Scientist: The target is a C-type lysozyme inhibitor domain-containing protein from Marivivens, possibly just one domain of it.

Target sequence: MRIAAALLALLPATGQAAGLSHSIYICDREIKLDVVYVQSDGPDQAIVMAEGHIAMLSAVPSSEGKRYRNSPVASDYVWWVKDREAMLGWYDAATGNEAVVYQSCNRVSTE

Starting nanobody, numbered sequentially along the chain: QVQLVESGGGLVQTGGSLRLSCAASGRTSSVNIMGWFRQAPGKEREFVSSIMWKRGFAFYANSVKGRFTISRDNAKNTVYLQMNSLKAEDTAVYYCAAGNVGPGTVNSEDIYSYWGQGTQVTVSS

A model of the two together, with the target as the first chain:
Amino acid sequence: MRIAAALLALLPATGQAAGLSHSIYICDREIKLDVVYVQSDGPDQAIVMAEGHIAMLSAVPSSEGKRYRNSPVASDYVWWVKDREAMLGWYDAATGNEAVVYQSCNRVSTE
Amino acid sequence: QVQLVESGGGLVQTGGSLRLSCAASGRTSSVNIMGWFRQAPGKEREFVSSIMWKRGFAFYANSVKGRFTISRDNAKNTVYLQMNSLKAEDTAVYYCAAGNVGPGTVNSEDIYSYWGQGTQVTVSS
């Protein structure tokens, strides 16, 4: 009489690579912005390449569209997206003021 | 030319709530941002909140974040300011303002070409 003990091995779920998508926006004065959206186990992120800088911004609650920003303790860009439309802003932590950098960005491709 | 008419001001106790409204009329397509400033007695007028008209992106002064919420109804050409958890320091004349933002600070009075007459908000203990 054979007793087969079936060991149910819990295979670790292989982690899936973070979802990346690259979108190109044409903004005010025909300026091109590259944005990489990152989805992972944490908050979604947007990597925005603007004005010669690269900013990594995290999704925050927004009543319309999606808003990406860093903590308000430091100055940085703010990226707001609704459908194919977007706006690039700047938060000045020293004053608490926000400014518009590009008020009208439109997505022209996703890679 | 844009005309702005505020309403909803009044007397309320500390911790209470008020909702301000600002109805816009005239050439409202000539503006892309609307919002609120306030002036307490003896103080300079200060930015409270504004919203990009078409896109709905909202801005808040640090002193009101988490307590005040700005919204708009494009069909009625109206912007609203929901003020919760009111404090004595919120006592002021509240002015509706409308203007055009390009590159630049949204908190600056310079971008707001049109102003209402103001509505008094008084927060008593």

Colleague: Every effect here rests on a model's assessment of a predicted interface, so structures and outcomes alike are computed rather than measured.

Scientist: What does changing the binder's asparagine 107 to histidine do to affinity for the target?

Colleague: It raises predicted affinity. In CDR3, Asn107 packs against the target's Asn97 and hydrogen-bonds to it and to the backbone of Glu98. Histidine keeps all that and also packs on Glu98, although the binder's Val106 stops doing so. The ring probably adds surface while preserving the polar contacts. This mutant becomes the reference.

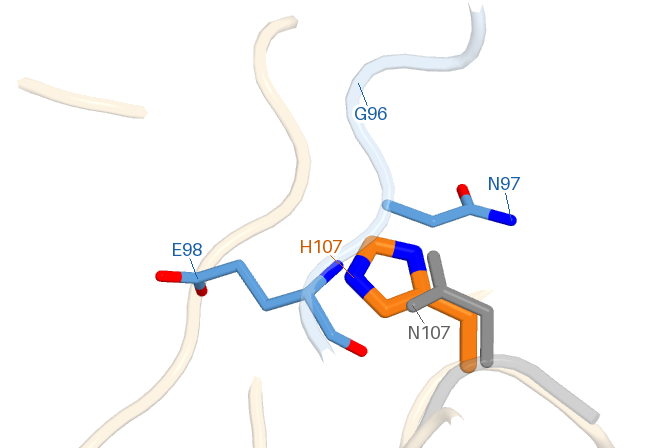
Asparagine 107 to histidine near target Gly96, Asn97 and Glu98, with the old side chain gray, the new one orange and target residues blue. These views use one predicted model apiece and draw its polar contacts as dashes; some don't hold up in repeat predictions, and the text doesn't count them.

Scientist: Sort phenylalanine 57 to tyrosine into one of three bins: stronger binder, weaker binder, or no change.

Colleague: A much weaker binder, by prediction. Phe57 in CDR2 rests on the target's Trp80, Ala86 and Met87, a largely nonpolar patch. The mutant has no reliable pose, so I can only infer that the added hydroxyl lacks room or a partner there.

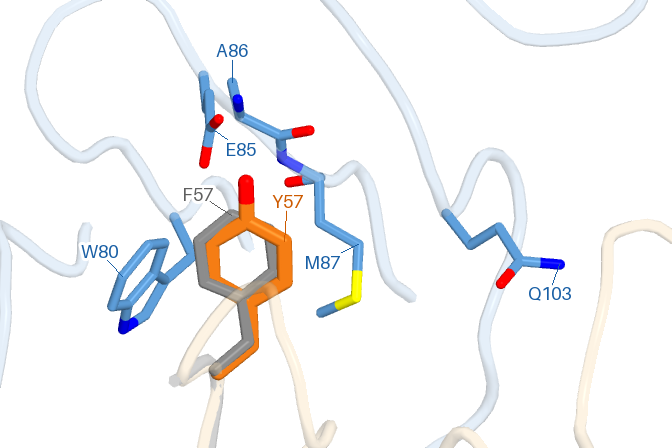
Phenylalanine 57 to tyrosine, overlaid on the reference pose, with target Trp80, Glu85, Ala86, Met87 and Gln103.

Scientist: Say whether threonine 105 to aspartate raises binding.

Colleague: It doesn't; predicted binding is about flat. Thr105 in CDR3 hydrogen-bonds to the backbone of the target's Glu98. Aspartate instead bonds to and packs on Asn97, and the binder's Val106 regains its packing on Glu98. That looks like an even trade, and the reference keeps threonine.

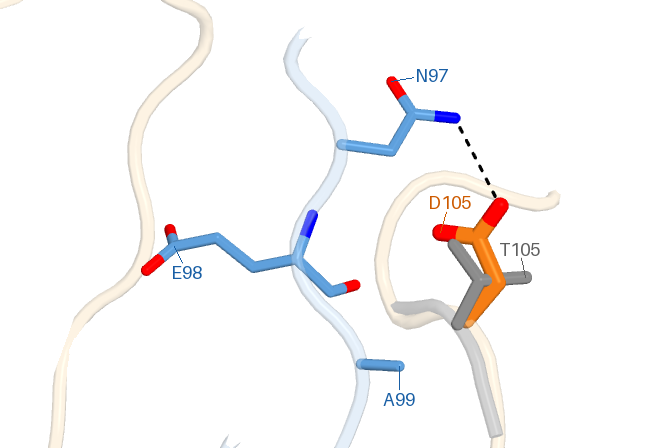
Threonine 105 to aspartate, with target Asn97, Glu98 and Ala99.

Scientist: Does glycine 104 to arginine make this a better or a worse binder?

Colleague: A far worse one in the model. Gly104 in CDR3 forms a backbone-to-backbone hydrogen bond with Val100, on a target strand. With arginine, the binder cannot be placed with confidence. Such a close approach may need glycine's small size or its freedom to bend.

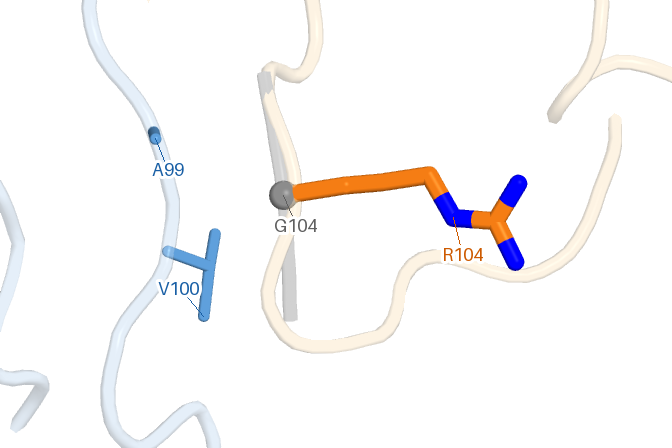
Glycine 104 to arginine, with target Ala99 and Val100.

Scientist: What does glycine 56 to valine do to affinity?

Colleague: It reduces predicted affinity. Gly56 in CDR2 only grazes the target's Glu64 and Trp80, and the mutant's pose is uncertain, so contacts explain little. A branched side chain might crowd the target or strain the loop next to the binder's Phe57.

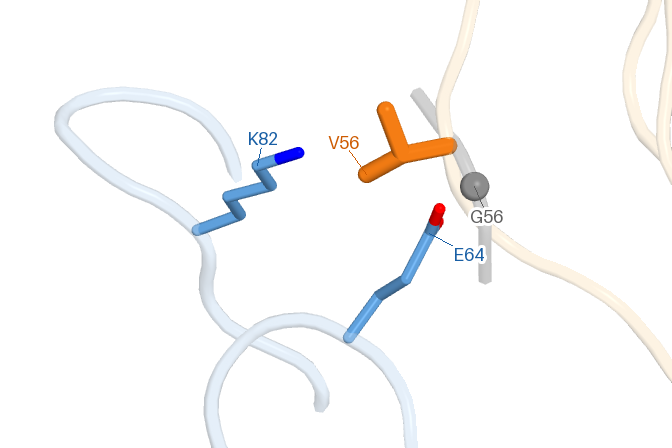
Glycine 56 to valine, with target Glu64 and Lys82.

Scientist: Which bin takes phenylalanine 59 to lysine: stronger, weaker, or no change?

Colleague: Weaker, by a large predicted margin. Phe59 in CDR2 lies against the target's Met87 and Glu98. Lysine could in principle pair with that glutamate, but no dependable pose emerges. The broad ring against the methionine probably matters more than a possible charge pair.

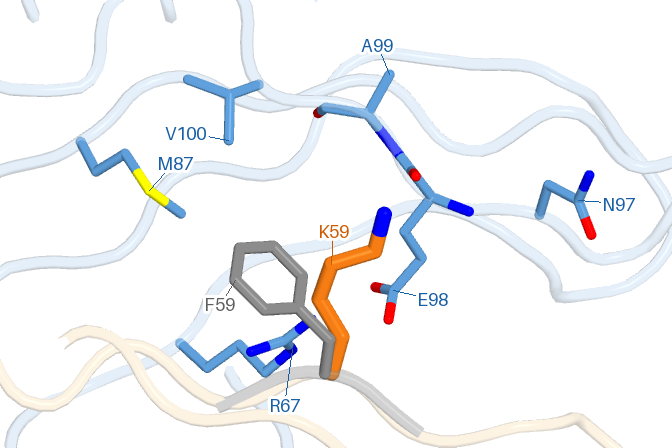
Phenylalanine 59 to lysine, overlaid on the reference pose, with target Arg67, Met87, Asn97, Glu98, Ala99 and Val100.

Scientist: Does arginine 55 to lysine raise binding?

Colleague: It doesn't; computed binding stays roughly level. Arg55 in CDR2 forms a salt bridge with the target's Glu85, packs on Glu85 and Ser104, and hydrogen-bonds to Ser104, Asn106 and the Cys105 backbone. Lysine keeps only the salt bridge and the Ser104 packing, which suggests those hydrogen bonds add little. Arginine stays in the reference.

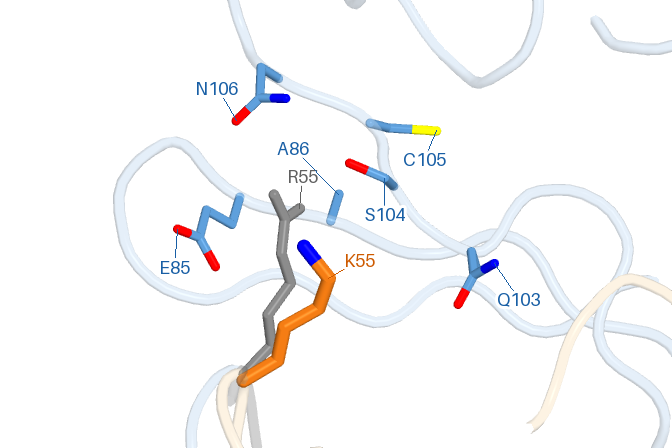
Arginine 55 to lysine, with target Glu85, Ala86, Gln103, Ser104, Cys105 and Asn106.

Scientist: Is the binder better or worse with glycine 56 to arginine?

Colleague: It is predicted to be far worse. Glycine's light touch on the target's Glu64 and Trp80 gives way to a complex the model cannot settle on, despite the nearby acid. Since valine also hurts, the loop seems to need glycine's compactness or flexibility here.

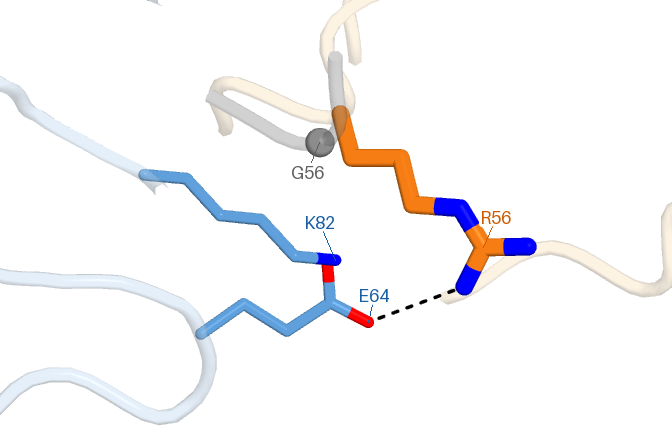
Glycine 56 to arginine, with target Glu64 and Lys82.

Scientist: How does phenylalanine 59 to leucine affect affinity?

Colleague: It sharply reduces modelled affinity. Leucine keeps the position nonpolar, yet there is no trustworthy pose to replace the ring's packing on the target's Met87 and Glu98. Taken with lysine, this suggests that the site needs a flat aromatic face, beyond simple hydrophobicity.

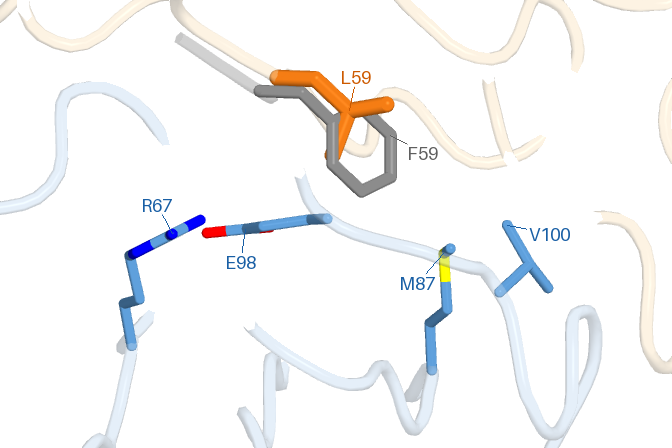
Phenylalanine 59 to leucine, with target Arg67, Met87, Glu98 and Val100.

Scientist: Sort phenylalanine 57 to valine: stronger, weaker, or no change?

Colleague: Much weaker in the prediction, with the binder's position left unresolved. Valine is probably too short to span the target's Trp80, Ala86 and Met87 as the ring does. Both a smaller side chain and the slightly larger, more polar tyrosine fare badly, which points to a close fit for phenylalanine.

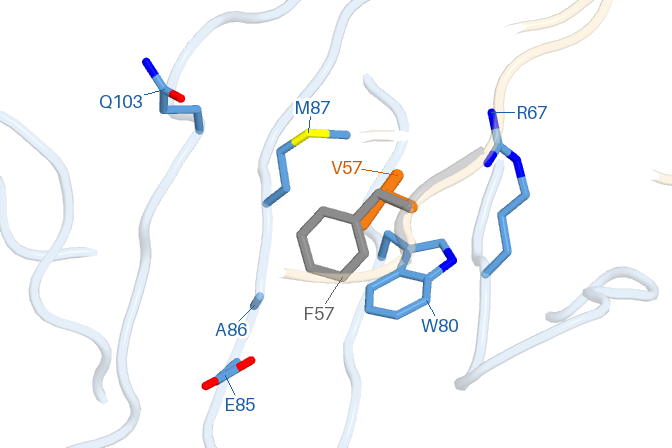
Phenylalanine 57 to valine, overlaid on the reference pose, with target Arg67, Trp80, Glu85, Ala86, Met87 and Gln103.

Scientist: Say whether arginine 55 to methionine raises binding.

Colleague: It does, according to the model. Methionine gives up arginine's salt bridge to the target's Glu85 and its hydrogen bonds around Ser104, and packs on Lys82 and Glu85. The binder's Phe57 also gains contact with Lys82, while its Ala58 loses a backbone hydrogen bond to the target's Arg67. A neutral, flexible chain may sit more easily beside Lys82 than positively charged arginine or lysine. Met55 joins His107 in the reference.

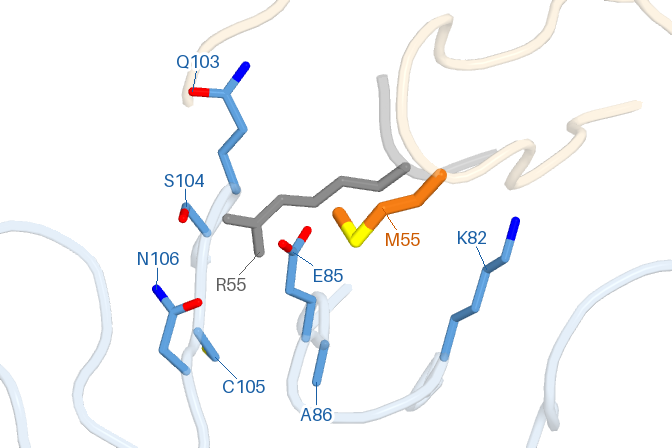
Arginine 55 to methionine, with target Lys82, Glu85, Ala86, Gln103, Ser104, Cys105 and Asn106.

Scientist: Does threonine 105 to tyrosine give a better or a worse binder?

Colleague: A better predicted binder. Threonine's hydrogen bond to the target's Glu98 backbone is replaced by packing across Asp92, Asn97, Glu98 and Ala99. Elsewhere, the binder's His107 loses its own bond to that backbone, and its framework Lys65 no longer sits near the target's like-charged Arg69. Added nonpolar surface may help, as may relief of that repulsion. Tyr105 carries forward.

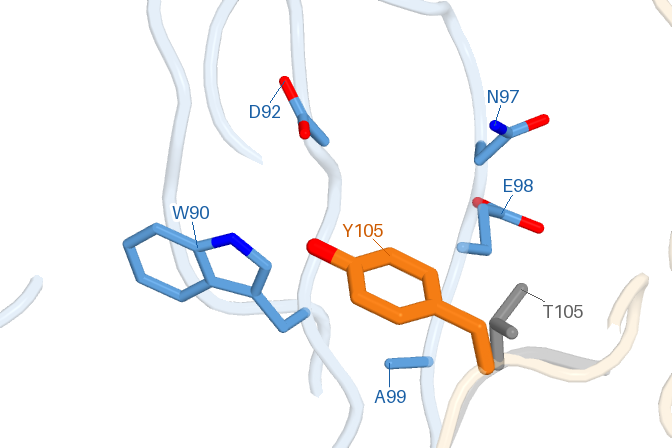
Threonine 105 to tyrosine, with target Trp90, Asp92, Asn97, Glu98 and Ala99.

Scientist: And what does tyrosine 105 to valine do to affinity?

Colleague: It leaves predicted affinity about where it is. Valine merely brushes the target's Asn97, Glu98 and Ala99, so the ring's wide packing is apparently dispensable. The contacts don't explain the tie, though both side chains offer more nonpolar surface than threonine. The reference keeps tyrosine.

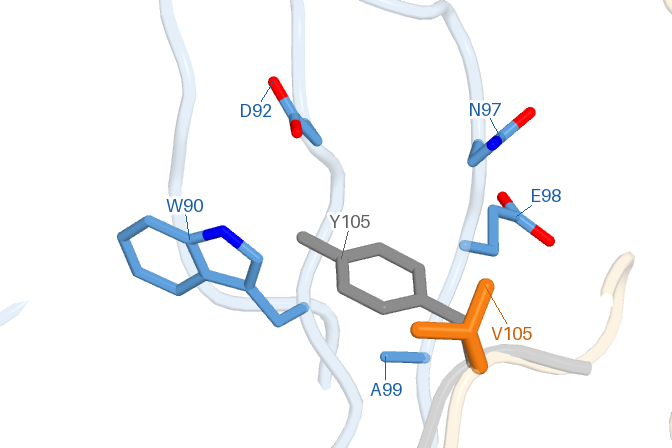
Tyrosine 105 to valine, with target Trp90, Asp92, Asn97, Glu98 and Ala99.

Scientist: Where does tyrosine 105 to histidine fall: stronger, weaker, or no change?

Colleague: Weaker, as computed. Histidine packs only on the target's Ala99. The binder's Val106 regains packing on Glu98, but its Lys65 is again close to the target's Arg69. Lost packing alone is a poor explanation, given valine's result, so histidine's polarity or the returning repulsion may be responsible.

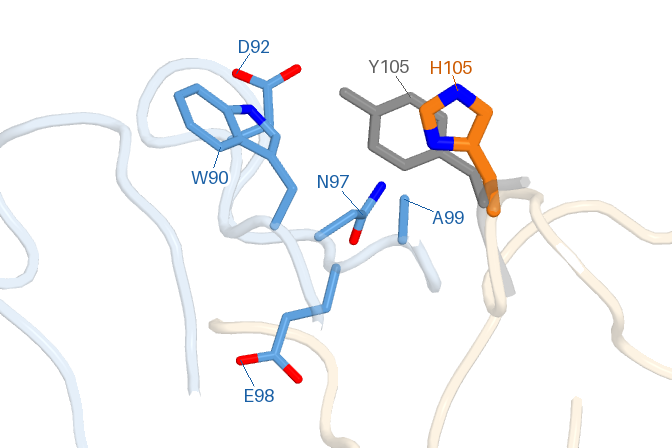
Tyrosine 105 to histidine, with target Trp90, Asp92, Asn97, Glu98 and Ala99.

Scientist: Does methionine 55 to tryptophan raise binding?

Colleague: It doesn't; it lowers predicted binding greatly. Tryptophan still packs on the target's Glu85 but loses methionine's contact with Lys82. Arginine and lysine lack that contact too, at a smaller cost, so I suspect the rigid, bulky ring fits poorly where slender chains can adapt.

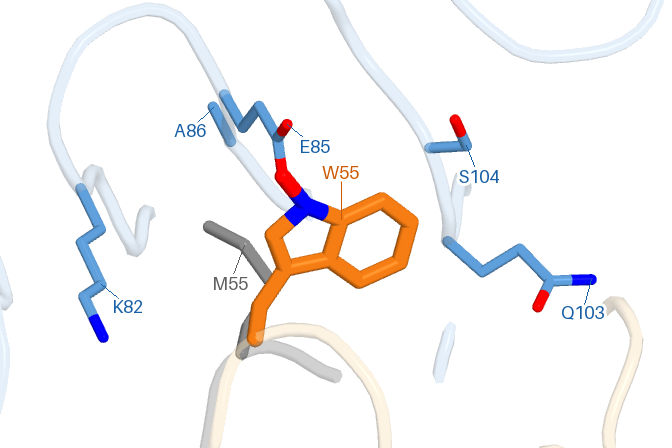
Methionine 55 to tryptophan, with target Lys82, Glu85, Ala86, Gln103 and Ser104.

Scientist: Better or worse with proline 103 to arginine?

Colleague: Better, in the prediction. Pro103 in CDR3 makes only faint contact with the target's Val100 and Val101. Arginine packs on Val101 and forms a salt bridge with Glu51 in a target loop. Its length probably lets it use both the nonpolar strand surface and the acid beyond. This mutant is the new reference.

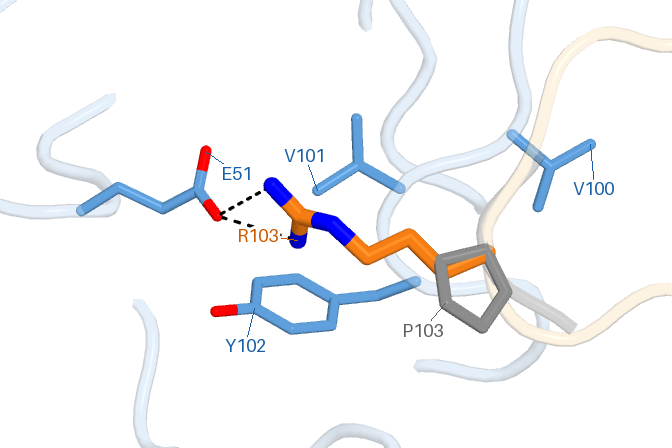
Proline 103 to arginine, with target Glu51, Val100, Val101 and Tyr102.

Scientist: What does valine 106 to lysine do to affinity?

Colleague: It reduces expected affinity severely. Val106 in CDR3 pairs its backbone with that of the target's Glu98, and the mutant yields no credible pose. Lysine has the same backbone groups, so the cause is unclear. Valine's branched side chain may help hold the loop in shape for that pairing.

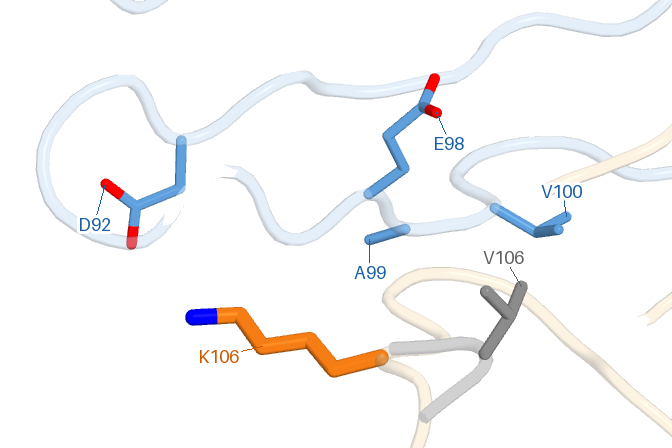
Valine 106 to lysine, overlaid on the reference pose, with target Asp92, Glu98, Ala99 and Val100.

Scientist: Which design comes out best overall?

Colleague: The one combining asparagine 107 to histidine, arginine 55 to methionine, threonine 105 to tyrosine and proline 103 to arginine. It is predicted to bind far better than the starting nanobody, and its interface is modelled with confidence.

Final sequence: QVQLVESGGGLVQTGGSLRLSCAASGRTSSVNIMGWFRQAPGKEREFVSSIMWKMGFAFYANSVKGRFTISRDNAKNTVYLQMNSLKAEDTAVYYCAAGNVGRGYVHSEDIYSYWGQGTQVTVSS

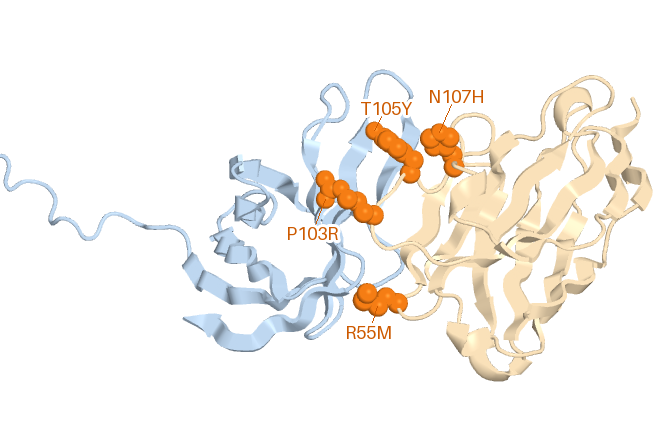
The whole final complex, with the target pale blue, the binder pale orange and side chains that differ from the start as orange spheres.

Scientist: So what does this target want from a binder?

Colleague: The predictions favor two anchors. In CDR2, Phe57 and Phe59 cover the target's patch around Trp80 and Met87, with Gly56 beside them. In CDR3, Gly104 and Val106 pair their backbones with the target's Val100 and Glu98. Every substitution tried at these binder positions lowers predicted binding, even the conservative ones.

The modelled gains lie around those anchors. Binder position 55 favors a slender, neutral chain near the target's Lys82 and Glu85, and 103 a long positive one that reaches Glu51. Position 105 does best with tyrosine or valine, and 107 with histidine against the target's Asn97.

The predictions argue against replacing either glycine or either phenylalanine, and against tryptophan at 55 or histidine at 105. They also discourage adding a positive charge just because a target acid is near: arginine helps at 103, where it replaces a residue making little contact, but arginine at 56 and lysine at 59 or 106 are heavily disfavored.